Q: The target is small ribosomal subunit protein bS6 from Eubacteriales: MANQYQLITVLNPANGEEAVNSLIESIKSKIESGATIDALDNLGTKHLAYEINDQREGLYLKVVYTADSEFPKEIERVLNITDGVLRYLTVRVSE

The starting antibody Fv has heavy (HC) and light (LC) chains, each numbered sequentially: VH: EVQLVESGGVLVKPGGSLKLSCAASGFTFSDYAMSWVRQTPEKRLEWVATINPNGKSTYYTDDVKGRFTVSRDNARNNLFLQMSHLRSEDTGIYYCSRLDFFISFDFWGRGTTLTVSS VL: DIQMTQSPTSLSVSVGETVTITCRISENIIDLLAWYQQKEGKSPQLLVYAASVLADGVPSRFSGSGSGTQYSLKINSLQSEDFGNYYCQHYISNPLTFGGGTKVEIK

Predicted complex (target, then binder):
């Protein structure tokens, strides 16, 4: 059964533009391996409300995707072990 | 379950000093950023200060910079707000709140009332 | 600083009516917006975060919507326990700022 999900991530920008863009492409590719991406938005680097992992800034990436109900857990497992991912939140889109 | 209990609010003269405390329980305190938010007599809500989970970074609204210091004791699950050079505009209810990047202020304490008046 | 303009300032309504509260923001906050309810004599409680996600335990008659610079909180079929003050708040960056509040009171 396919559902739509919204994933918001905060990515570490400290290794520079090339490194963070490679990270974005890696995340996109991993989601595409089991889901259809409905939207992908690079929302830009922002000052964080508080410092995490010695970072005062983070790049916000929003991905809306459609996948089977087991797939969000797989993506979250991957994000947990992906260098440069500071935080993430997955929300199921209602309707 | 998550509980946040503020204390220390009293009547203080302008120019005075006061330290507020917040006791936290029901969650792993050192995993979370913590904030102070105040509510004016006019019922406006104003963010005052934030301290990150390990206590290394602090953030303040402009009105209080140089006068207020936020700190935490992760061993005892306490958050503090040291205030000095108090003004009548500092009058209000001071809430301790837990802060998350994606959720914002998800739990609030009961508040402690500070009155700054001659 | 990001300015938050909340409207209306107050509402006088009856139980069963549908209420919409609007928050206009001076910059795009990318859905990092929360709504709080504060009942008389109580501390604020989180209702909605990320613009549209209900906090745990919040009744489904509450809903959040909007994007970019304009967001709304809707209360379908208002109940007697829903009277009180409502606040929007952004959390994209410091300073974290709140809307001016909307008082929802019995007609």
């Amino acid at each position: 059964m396919a559902n739509q999900y919204q994933l918001i991530t905060v990515l570490n920008p400290a290794n520079g533009e090339e490194a963070v863009n490679s990270l974005i492409e890696s995340i996109k590719s991993k989601i595409e391996s089991g889901a259809t991406i409905d939207a992908l938005d690079n929302l830009g680097t922002k000052h964080l409300a508080y410092e995490i992992n010695d970072q005062r800034e983070g790049l916000y990436l929003k991905v809306v995707y459609t996948a089977d109900s087991e797939f969000p857990k797989e993506i979250e497992r991957v994000l947990n072990i992906t260098d440069g991912v500071l935080r993430y939140l997955t929300v199921r889109v209602s309707e | 379950e998550v509980q946040l209990v503020e204390s220390g609010g009293v009547l203080v003269k302008p120019g005075g000093s006061l330290k507020l405390s917040c006791a936290a329980s029901g969650f792993t305190f050192s995993d979370y950023a913590m904030s102070w938010v105040r509510q004016t007599p006019e019922k406006r809500l104003e963010w005052v200060a934030t301290i990150n989970p390990n206590g290394k970074s602090t953030y303040y609204t402009d009105d209080v910079k140089g006068r207020f210091t936020v700190s935490r004791d992760n061993a005892r699950n306490n958050l503090f707000l040291q205030m000095s050079h108090l003004r009548s505009e500092d009058t209000g209810i001071y809430y301790c709140s837990r802060l998350d990047f994606f959720i914002s202020f998800d739990f609030w304490g009961r508040g402690t009332t500070l009155t700054v008046s001659s | 600083d990001i300015q938050m303009t909340q409207s209306p300032t107050s509402l006088s309504v009856s139980v069963g009516e549908t209420v919409t509260i609007t928050c206009r923001i001076s910059e795009n906050i990318i859905d990092l917006l929360a709504w709080y309810q504060q009942k008389e004599g109580k501390s604020p409680q989180l209702l909605v975060y990320a613009a549209s996600v209900l906090a745990d335990g919040v009744p489904s008659r509450f809903s959040g919507s909007g994007s970019g610079t304009q967001y709304s909180l809707k209360i379908n079929s208002l109940q007697s326990e829903d009277f009180g003050n409502y606040y929007c708040q952004h959390y994209i960056s410091n300073p974290l700022t709140f809307g001016g509040g909307t008082k929802v009171e019995i007609k």

A: Every structure and binding effect described here is computed, not measured.

Q: What does glutamate in place of HC Phe102 do?

A: The phenylalanine rests against target Ile8, Val10, Arg87, Tyr88 and Leu89. The edit is predicted to diminish binding. Glutamate keeps only Leu89, probably because a charged group suits this largely nonpolar patch poorly. The starting design remains the template for further edits.

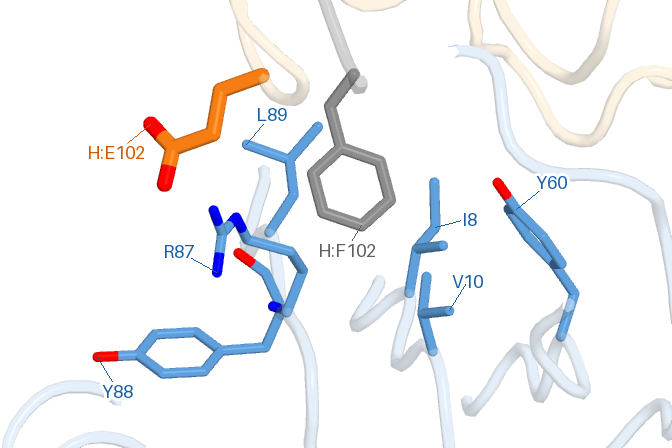
Glutamate (orange) in place of HC Phe102 (gray), with target Ile8, Val10, Arg87, Tyr88 and Leu89 (blue). These views use one predicted model apiece and draw its polar contacts as dashes; the discussion ignores those that don't recur across predictions.

Q: And glycine in place of HC Asn52?

A: The asparagine touches target Tyr50. By the model, this design is more likely to bind, and it becomes the template. Glycine makes no lasting contact and HC Pro53 also leaves Tyr50, so the contacts do not explain the gain.

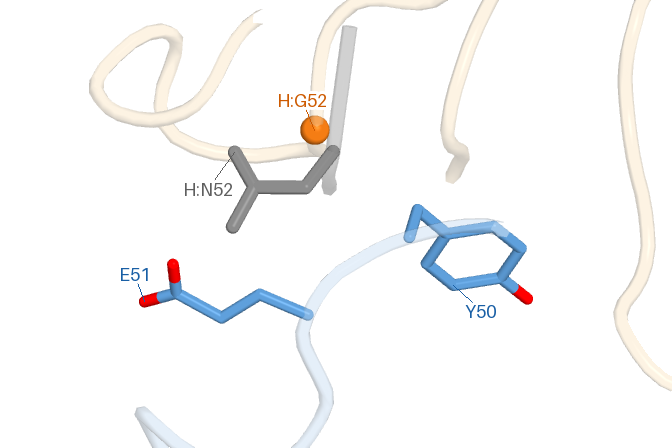
Glycine in place of HC Asn52, near target Tyr50 and Glu51.

Q: How about threonine in place of LC Ile30?

A: The isoleucine meets target Leu43, Tyr60 and Lys62. The design is inferior by the score. Threonine touches Ile8 and Leu43 instead, and may be too small and polar to cover the same surface.

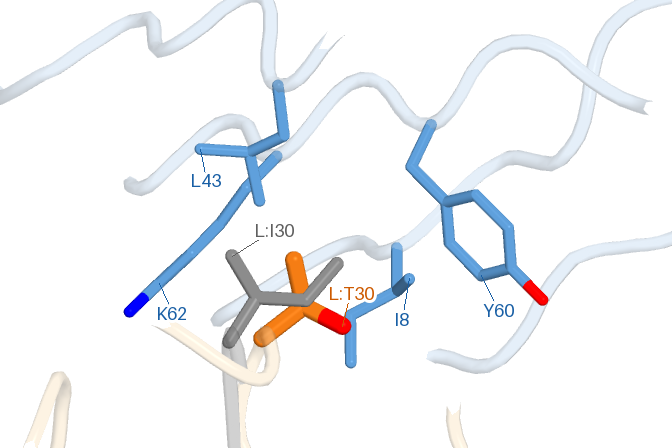
Threonine in place of LC Ile30, with target Ile8, Leu43, Tyr60 and Lys62.

Q: What about tyrosine in place of HC Phe101, with asparagine in place of LC Val53?

A: Phe101 sits among target Val10, Leu48, Tyr50, Ile52, Tyr60 and Arg87, its backbone hydrogen-bonded to Tyr50. Val53 touches target Val91. The pair is predicted to diminish binding. Tyrosine loses Val10 and Tyr60, while asparagine retains Val91. Both add polarity at nonpolar contacts, so either could be responsible.

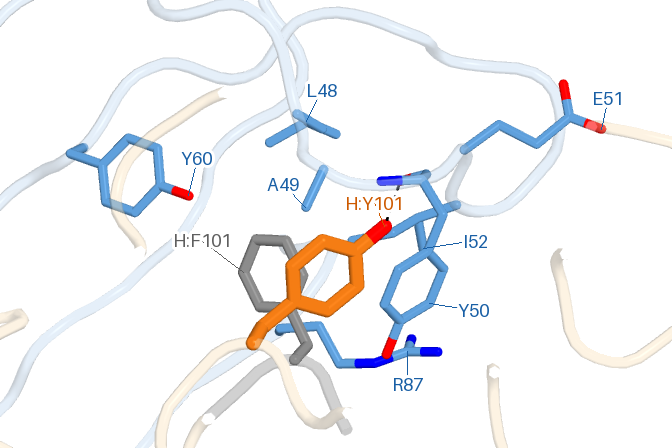
Tyrosine in place of HC Phe101, with target Leu48, Tyr50, Ile52 and Arg87.

Q: And asparagine in place of HC Phe102, plus aspartate in place of LC Ser93?

A: Phe102 covers the target patch around Ile8 and Leu89, while Ser93 grazes target His47. The model finds this design far less likely to bind. Asparagine touches Leu89 and bonds to the Tyr88 backbone but abandons Ile8, Val10 and Arg87. Aspartate meets target Lys46. Lost nonpolar packing is a plausible cause, though neither edit is isolated.

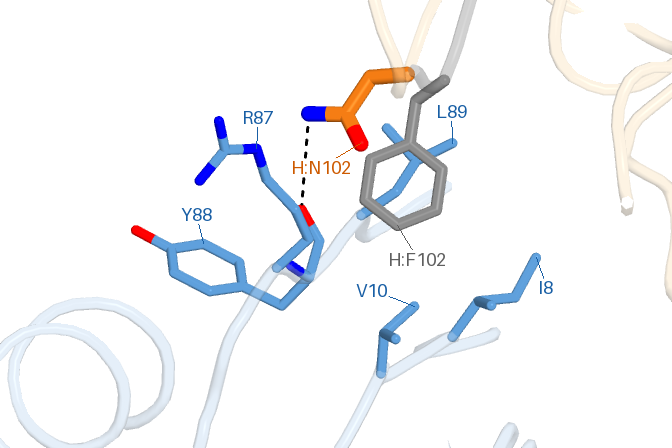
Asparagine in place of HC Phe102, with target Ile8, Val10, Tyr88 and Leu89.

Q: How does leucine in place of HC Phe102 fare?

A: It replaces the ring on that same patch, and predicted binding is about unchanged, so the template stays. Leucine keeps all the ring's partners and adds target Tyr60, suggesting that a nonpolar side chain can serve here without being aromatic.

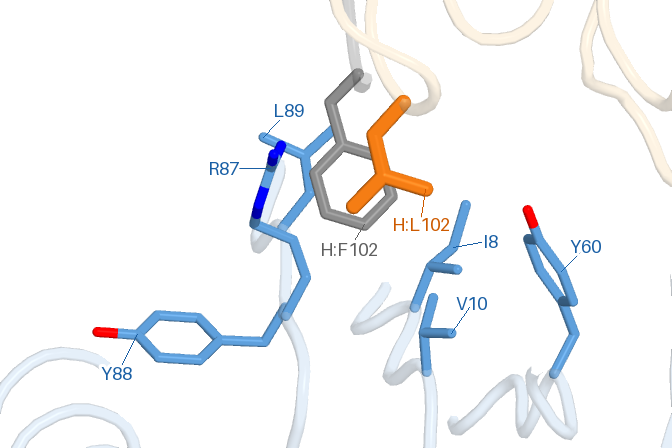
Leucine in place of HC Phe102, with target Ile8, Val10, Tyr60 and Leu89.

Q: And tyrosine in place of HC Phe102?

A: This adds a hydroxyl to the ring that reaches target Ile8 and Val10. By the score, the design is inferior. Tyrosine bonds to the target's Tyr88 backbone but loses Ile8 and Val10, and HC Phe101 loses packing against target Leu48 and Tyr50. Accommodating the hydroxyl may shift the loop.

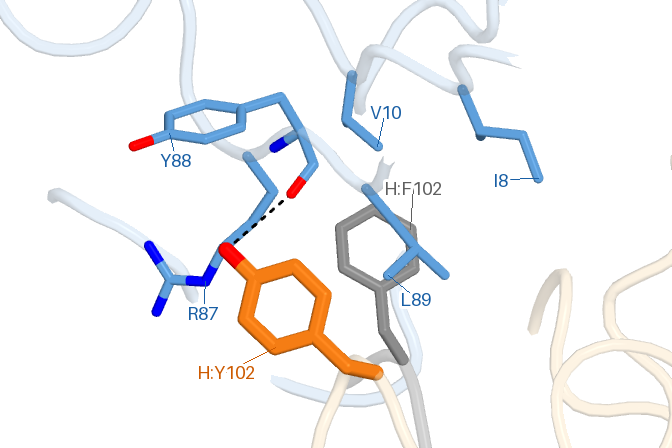
Tyrosine in place of HC Phe102, with target Ile8, Val10, Arg87 and Tyr88.

Q: What happens with leucine in place of HC Ala33?

A: The alanine lies against target Tyr50. The edit is predicted to diminish binding. Leucine still touches Tyr50, but HC Ser57 stops packing against target Glu51, perhaps because the added bulk nudges that target loop.

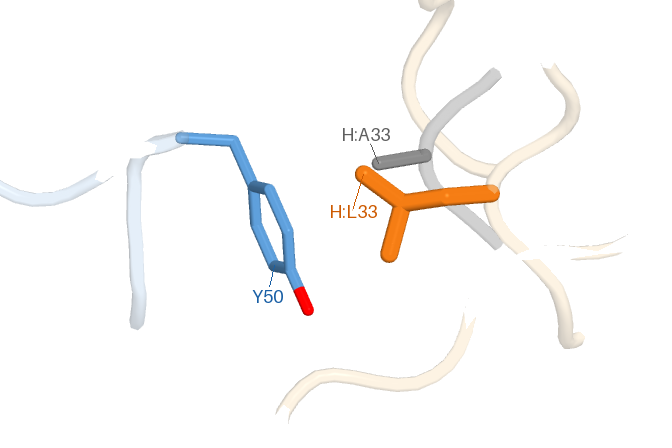
Leucine in place of HC Ala33, beside target Tyr50.

Q: And leucine in place of HC Phe101?

A: The ring spans the target's Tyr50 loop and nearby Val10, Tyr60 and Arg87. The design is about level by the score and is not adopted. Leucine keeps the backbone bond and touches only the loop, at Leu48, Ala49, Tyr50 and Ile52. That grip may suffice, possibly helped by a new salt bridge from HC Asp100 to target Arg87.

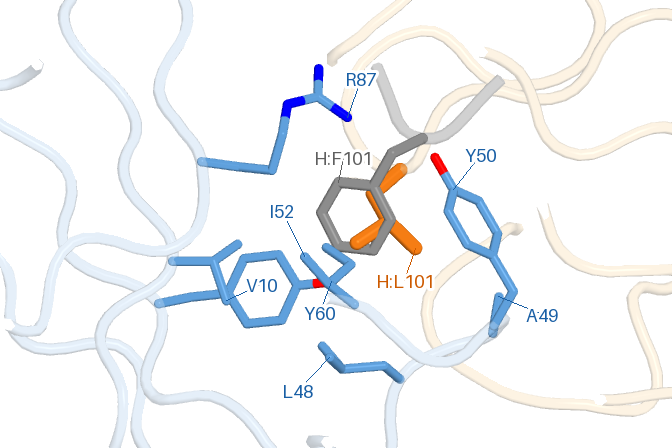
Leucine in place of HC Phe101, with target Leu48, Ala49, Tyr50 and Ile52.

Q: What about lysine in place of HC Ala33?

A: Alanine offers target Tyr50 just a methyl group. With lysine, the design is far less likely to bind, by the model. Tyr50 stays in contact, but HC Ser57 loses both its packing and its hydrogen bond with target Glu51. As with leucine, space seems limited, and charge may add to the cost.

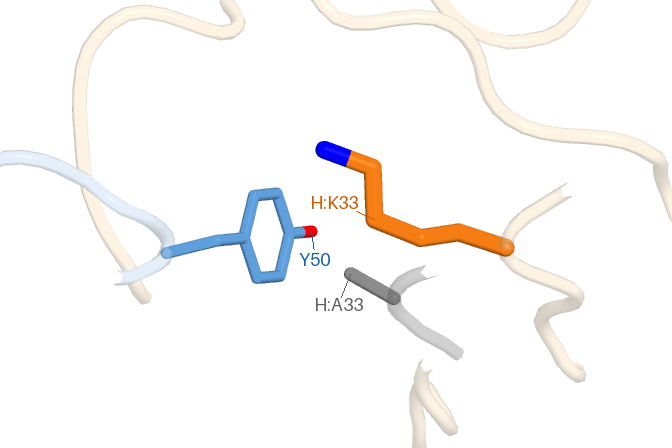
Lysine in place of HC Ala33, beside target Tyr50.

Q: How about leucine in place of HC Tyr59, with arginine in place of HC Phe101?

A: Tyr59 touches target Tyr50 and Arg56 and bonds to the Glu51 backbone, while Phe101 nestles by target Leu48 and Ile52. Together the edits are predicted to diminish binding sharply. Leucine reaches only target Ala49. Arginine loses most of the ring's partners and brings its positive charge near target Arg87. Repulsion and lost contacts at both sites may contribute.

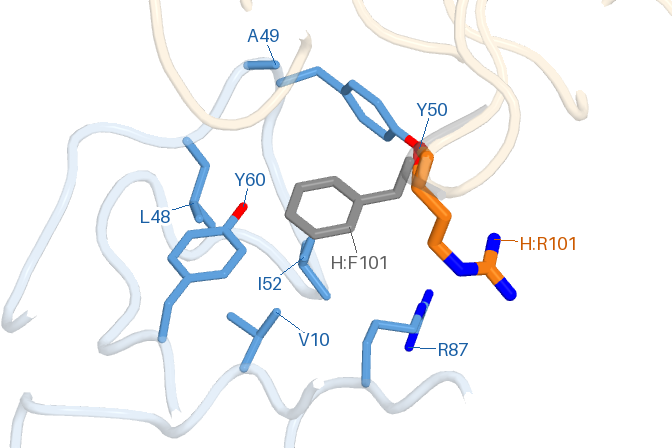
Arginine in place of HC Phe101, with target Leu48, Tyr50, Ile52 and Arg87.

Q: And leucine in place of LC Ile30?

A: Isoleucine covers target Leu43, Tyr60 and Lys62. The model rates the design about equally likely to bind, so isoleucine stays. Leucine keeps those partners and adds target Asp41. Its similar size and nonpolar character probably make it an even trade.

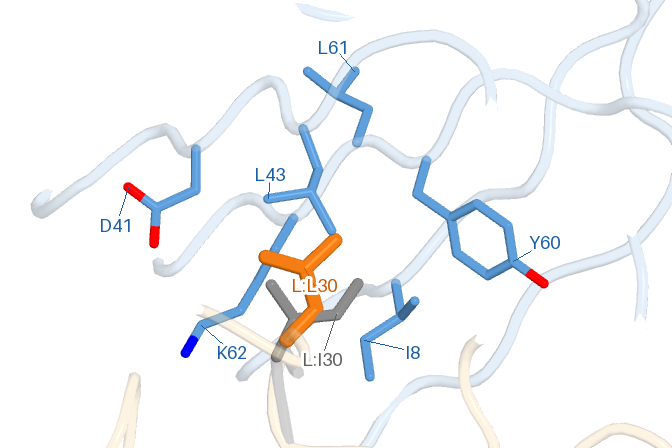
Leucine in place of LC Ile30, with target Asp41, Leu43, Tyr60 and Lys62.

Q: What does arginine in place of LC Asn94 do?

A: The asparagine touches target Ala49 and bonds to its backbone. The edit is predicted to boost binding and joins the template. Arginine lies along target Leu48 and Ala49, hydrogen-bonds to the Leu48 backbone and pairs backbone to backbone with His47. This fuller hold on the loop likely explains the gain.

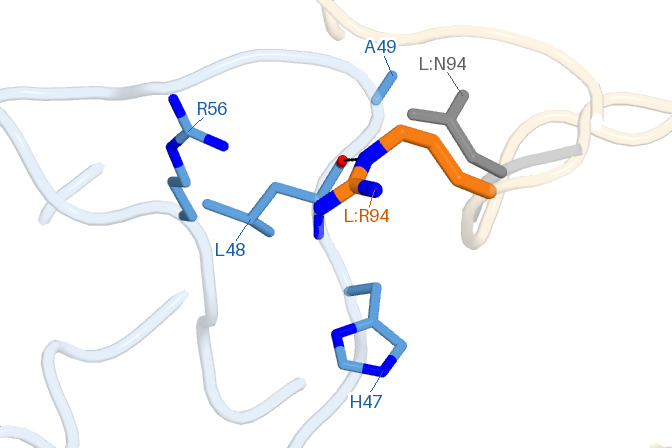
Arginine in place of LC Asn94, with target His47, Leu48, Ala49 and Arg56.

Q: And arginine in place of HC Gly52, with aspartate in place of HC Tyr59?

A: Gly52 only brushes target Glu51, while Tyr59 now bonds to both its backbone and side chain and rests against target Tyr50 and Arg56. The design is inferior by the score. Arginine forms salt bridges with target Glu51 and Asp54, and aspartate with Arg56, but these may not repay the loss of tyrosine's packing and hydrogen bonds.

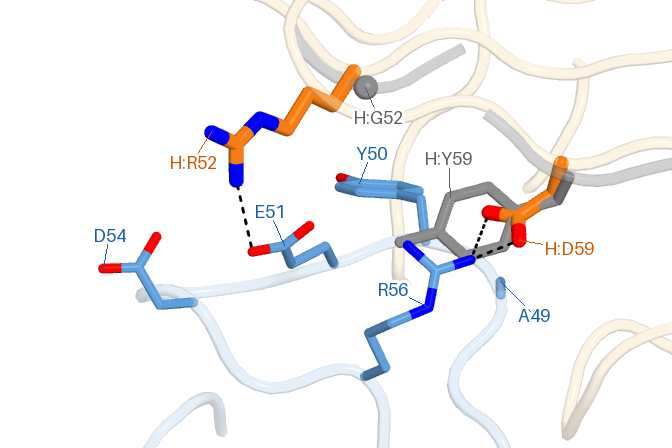
Arginine in place of HC Gly52 and aspartate in place of HC Tyr59, with target Glu51, Asp54 and Arg56.

Q: What about lysine in place of HC Tyr59?

A: The tyrosine engages target Tyr50, Glu51 and Arg56. By the model, binding becomes far less likely. Lysine offers only a salt bridge to Glu51, and HC Phe101 loses its backbone bond to Tyr50. A charge pair again seems a poor substitute for the ring and hydroxyl.

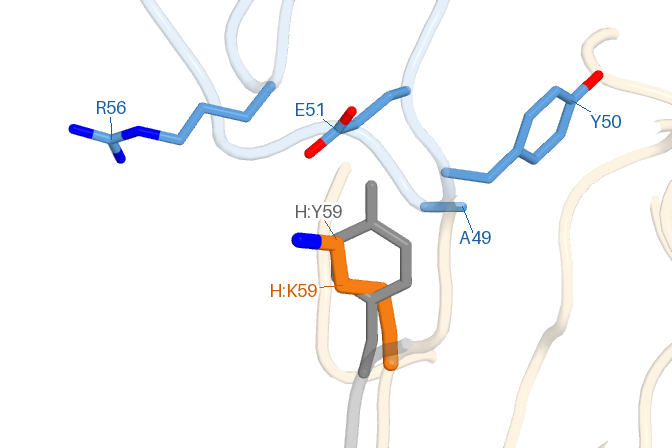
Lysine in place of HC Tyr59, with target Tyr50, Glu51 and Arg56.

Q: And glycine in place of HC Asp100, with asparagine in place of LC Asp31?

A: Asp100 scarcely reaches target Tyr50. Asp31 hydrogen-bonds to target Gln6 and forms a salt bridge with Lys62. This design is superior by the score and becomes the template. Glycine still only skims Tyr50, while asparagine touches Gln6 and hydrogen-bonds to Lys62. HC Thr58 gains a backbone bond to target Arg56, and LC Ile30 reaches target Ile8. Less negative charge or a more flexible loop may help, but neither edit can be credited alone.

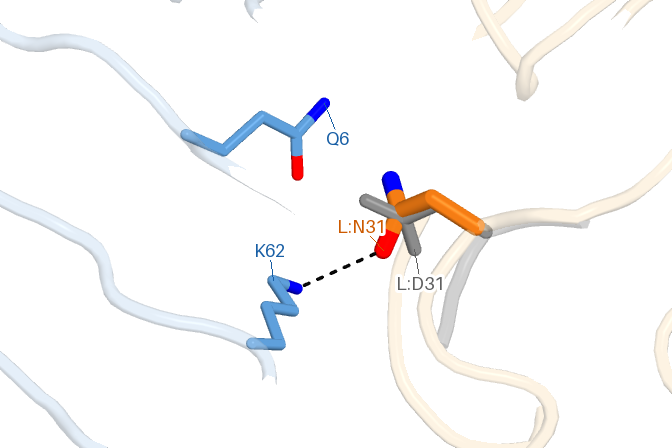
Asparagine in place of LC Asp31, with target Gln6 and Lys62.

Q: Which design is best overall?

A: The one carrying HC Gly52, HC Gly100, LC Asn31 and LC Arg94. It is far superior to the start by the score, and its interface is confidently predicted.

Its sequence is: VH: EVQLVESGGVLVKPGGSLKLSCAASGFTFSDYAMSWVRQTPEKRLEWVATIGPNGKSTYYTDDVKGRFTVSRDNARNNLFLQMSHLRSEDTGIYYCSRLGFFISFDFWGRGTTLTVSS VL: DIQMTQSPTSLSVSVGETVTITCRISENIINLLAWYQQKEGKSPQLLVYAASVLADGVPSRFSGSGSGTQYSLKINSLQSEDFGNYYCQHYISRPLTFGGGTKVEIK

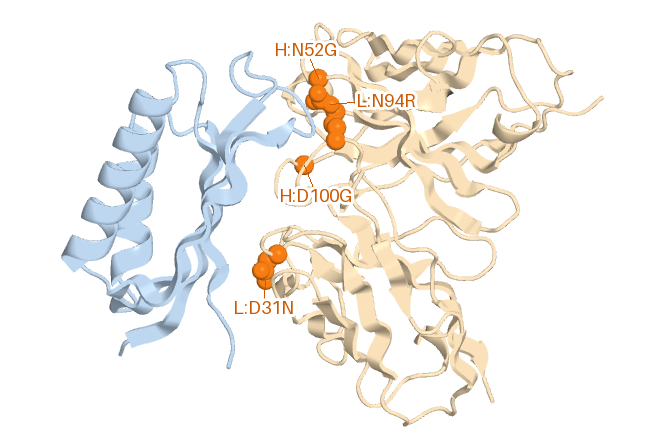
The final complex, with the target pale blue, the binder pale orange and side chains that differ from the start as orange spheres.

Q: What does this target want from a binder?

A: The predictions favor a nonpolar core: phenylalanine or leucine at HC 101 against the target's Tyr50 loop, either again at HC 102 on the strands bearing Ile8 and Leu89, and isoleucine or leucine at LC 30 against target Leu43 and Tyr60. Around that core, they favor tyrosine at HC 59, arginine at LC 94 for hydrogen bonds to the target backbone, and small residues at HC 33 and HC 52. HC Gly100 and LC Asn31 are favored as a pair.

They disfavor polar or charged groups in the core, bulk at HC 33, and giving up HC Tyr59 for salt bridges.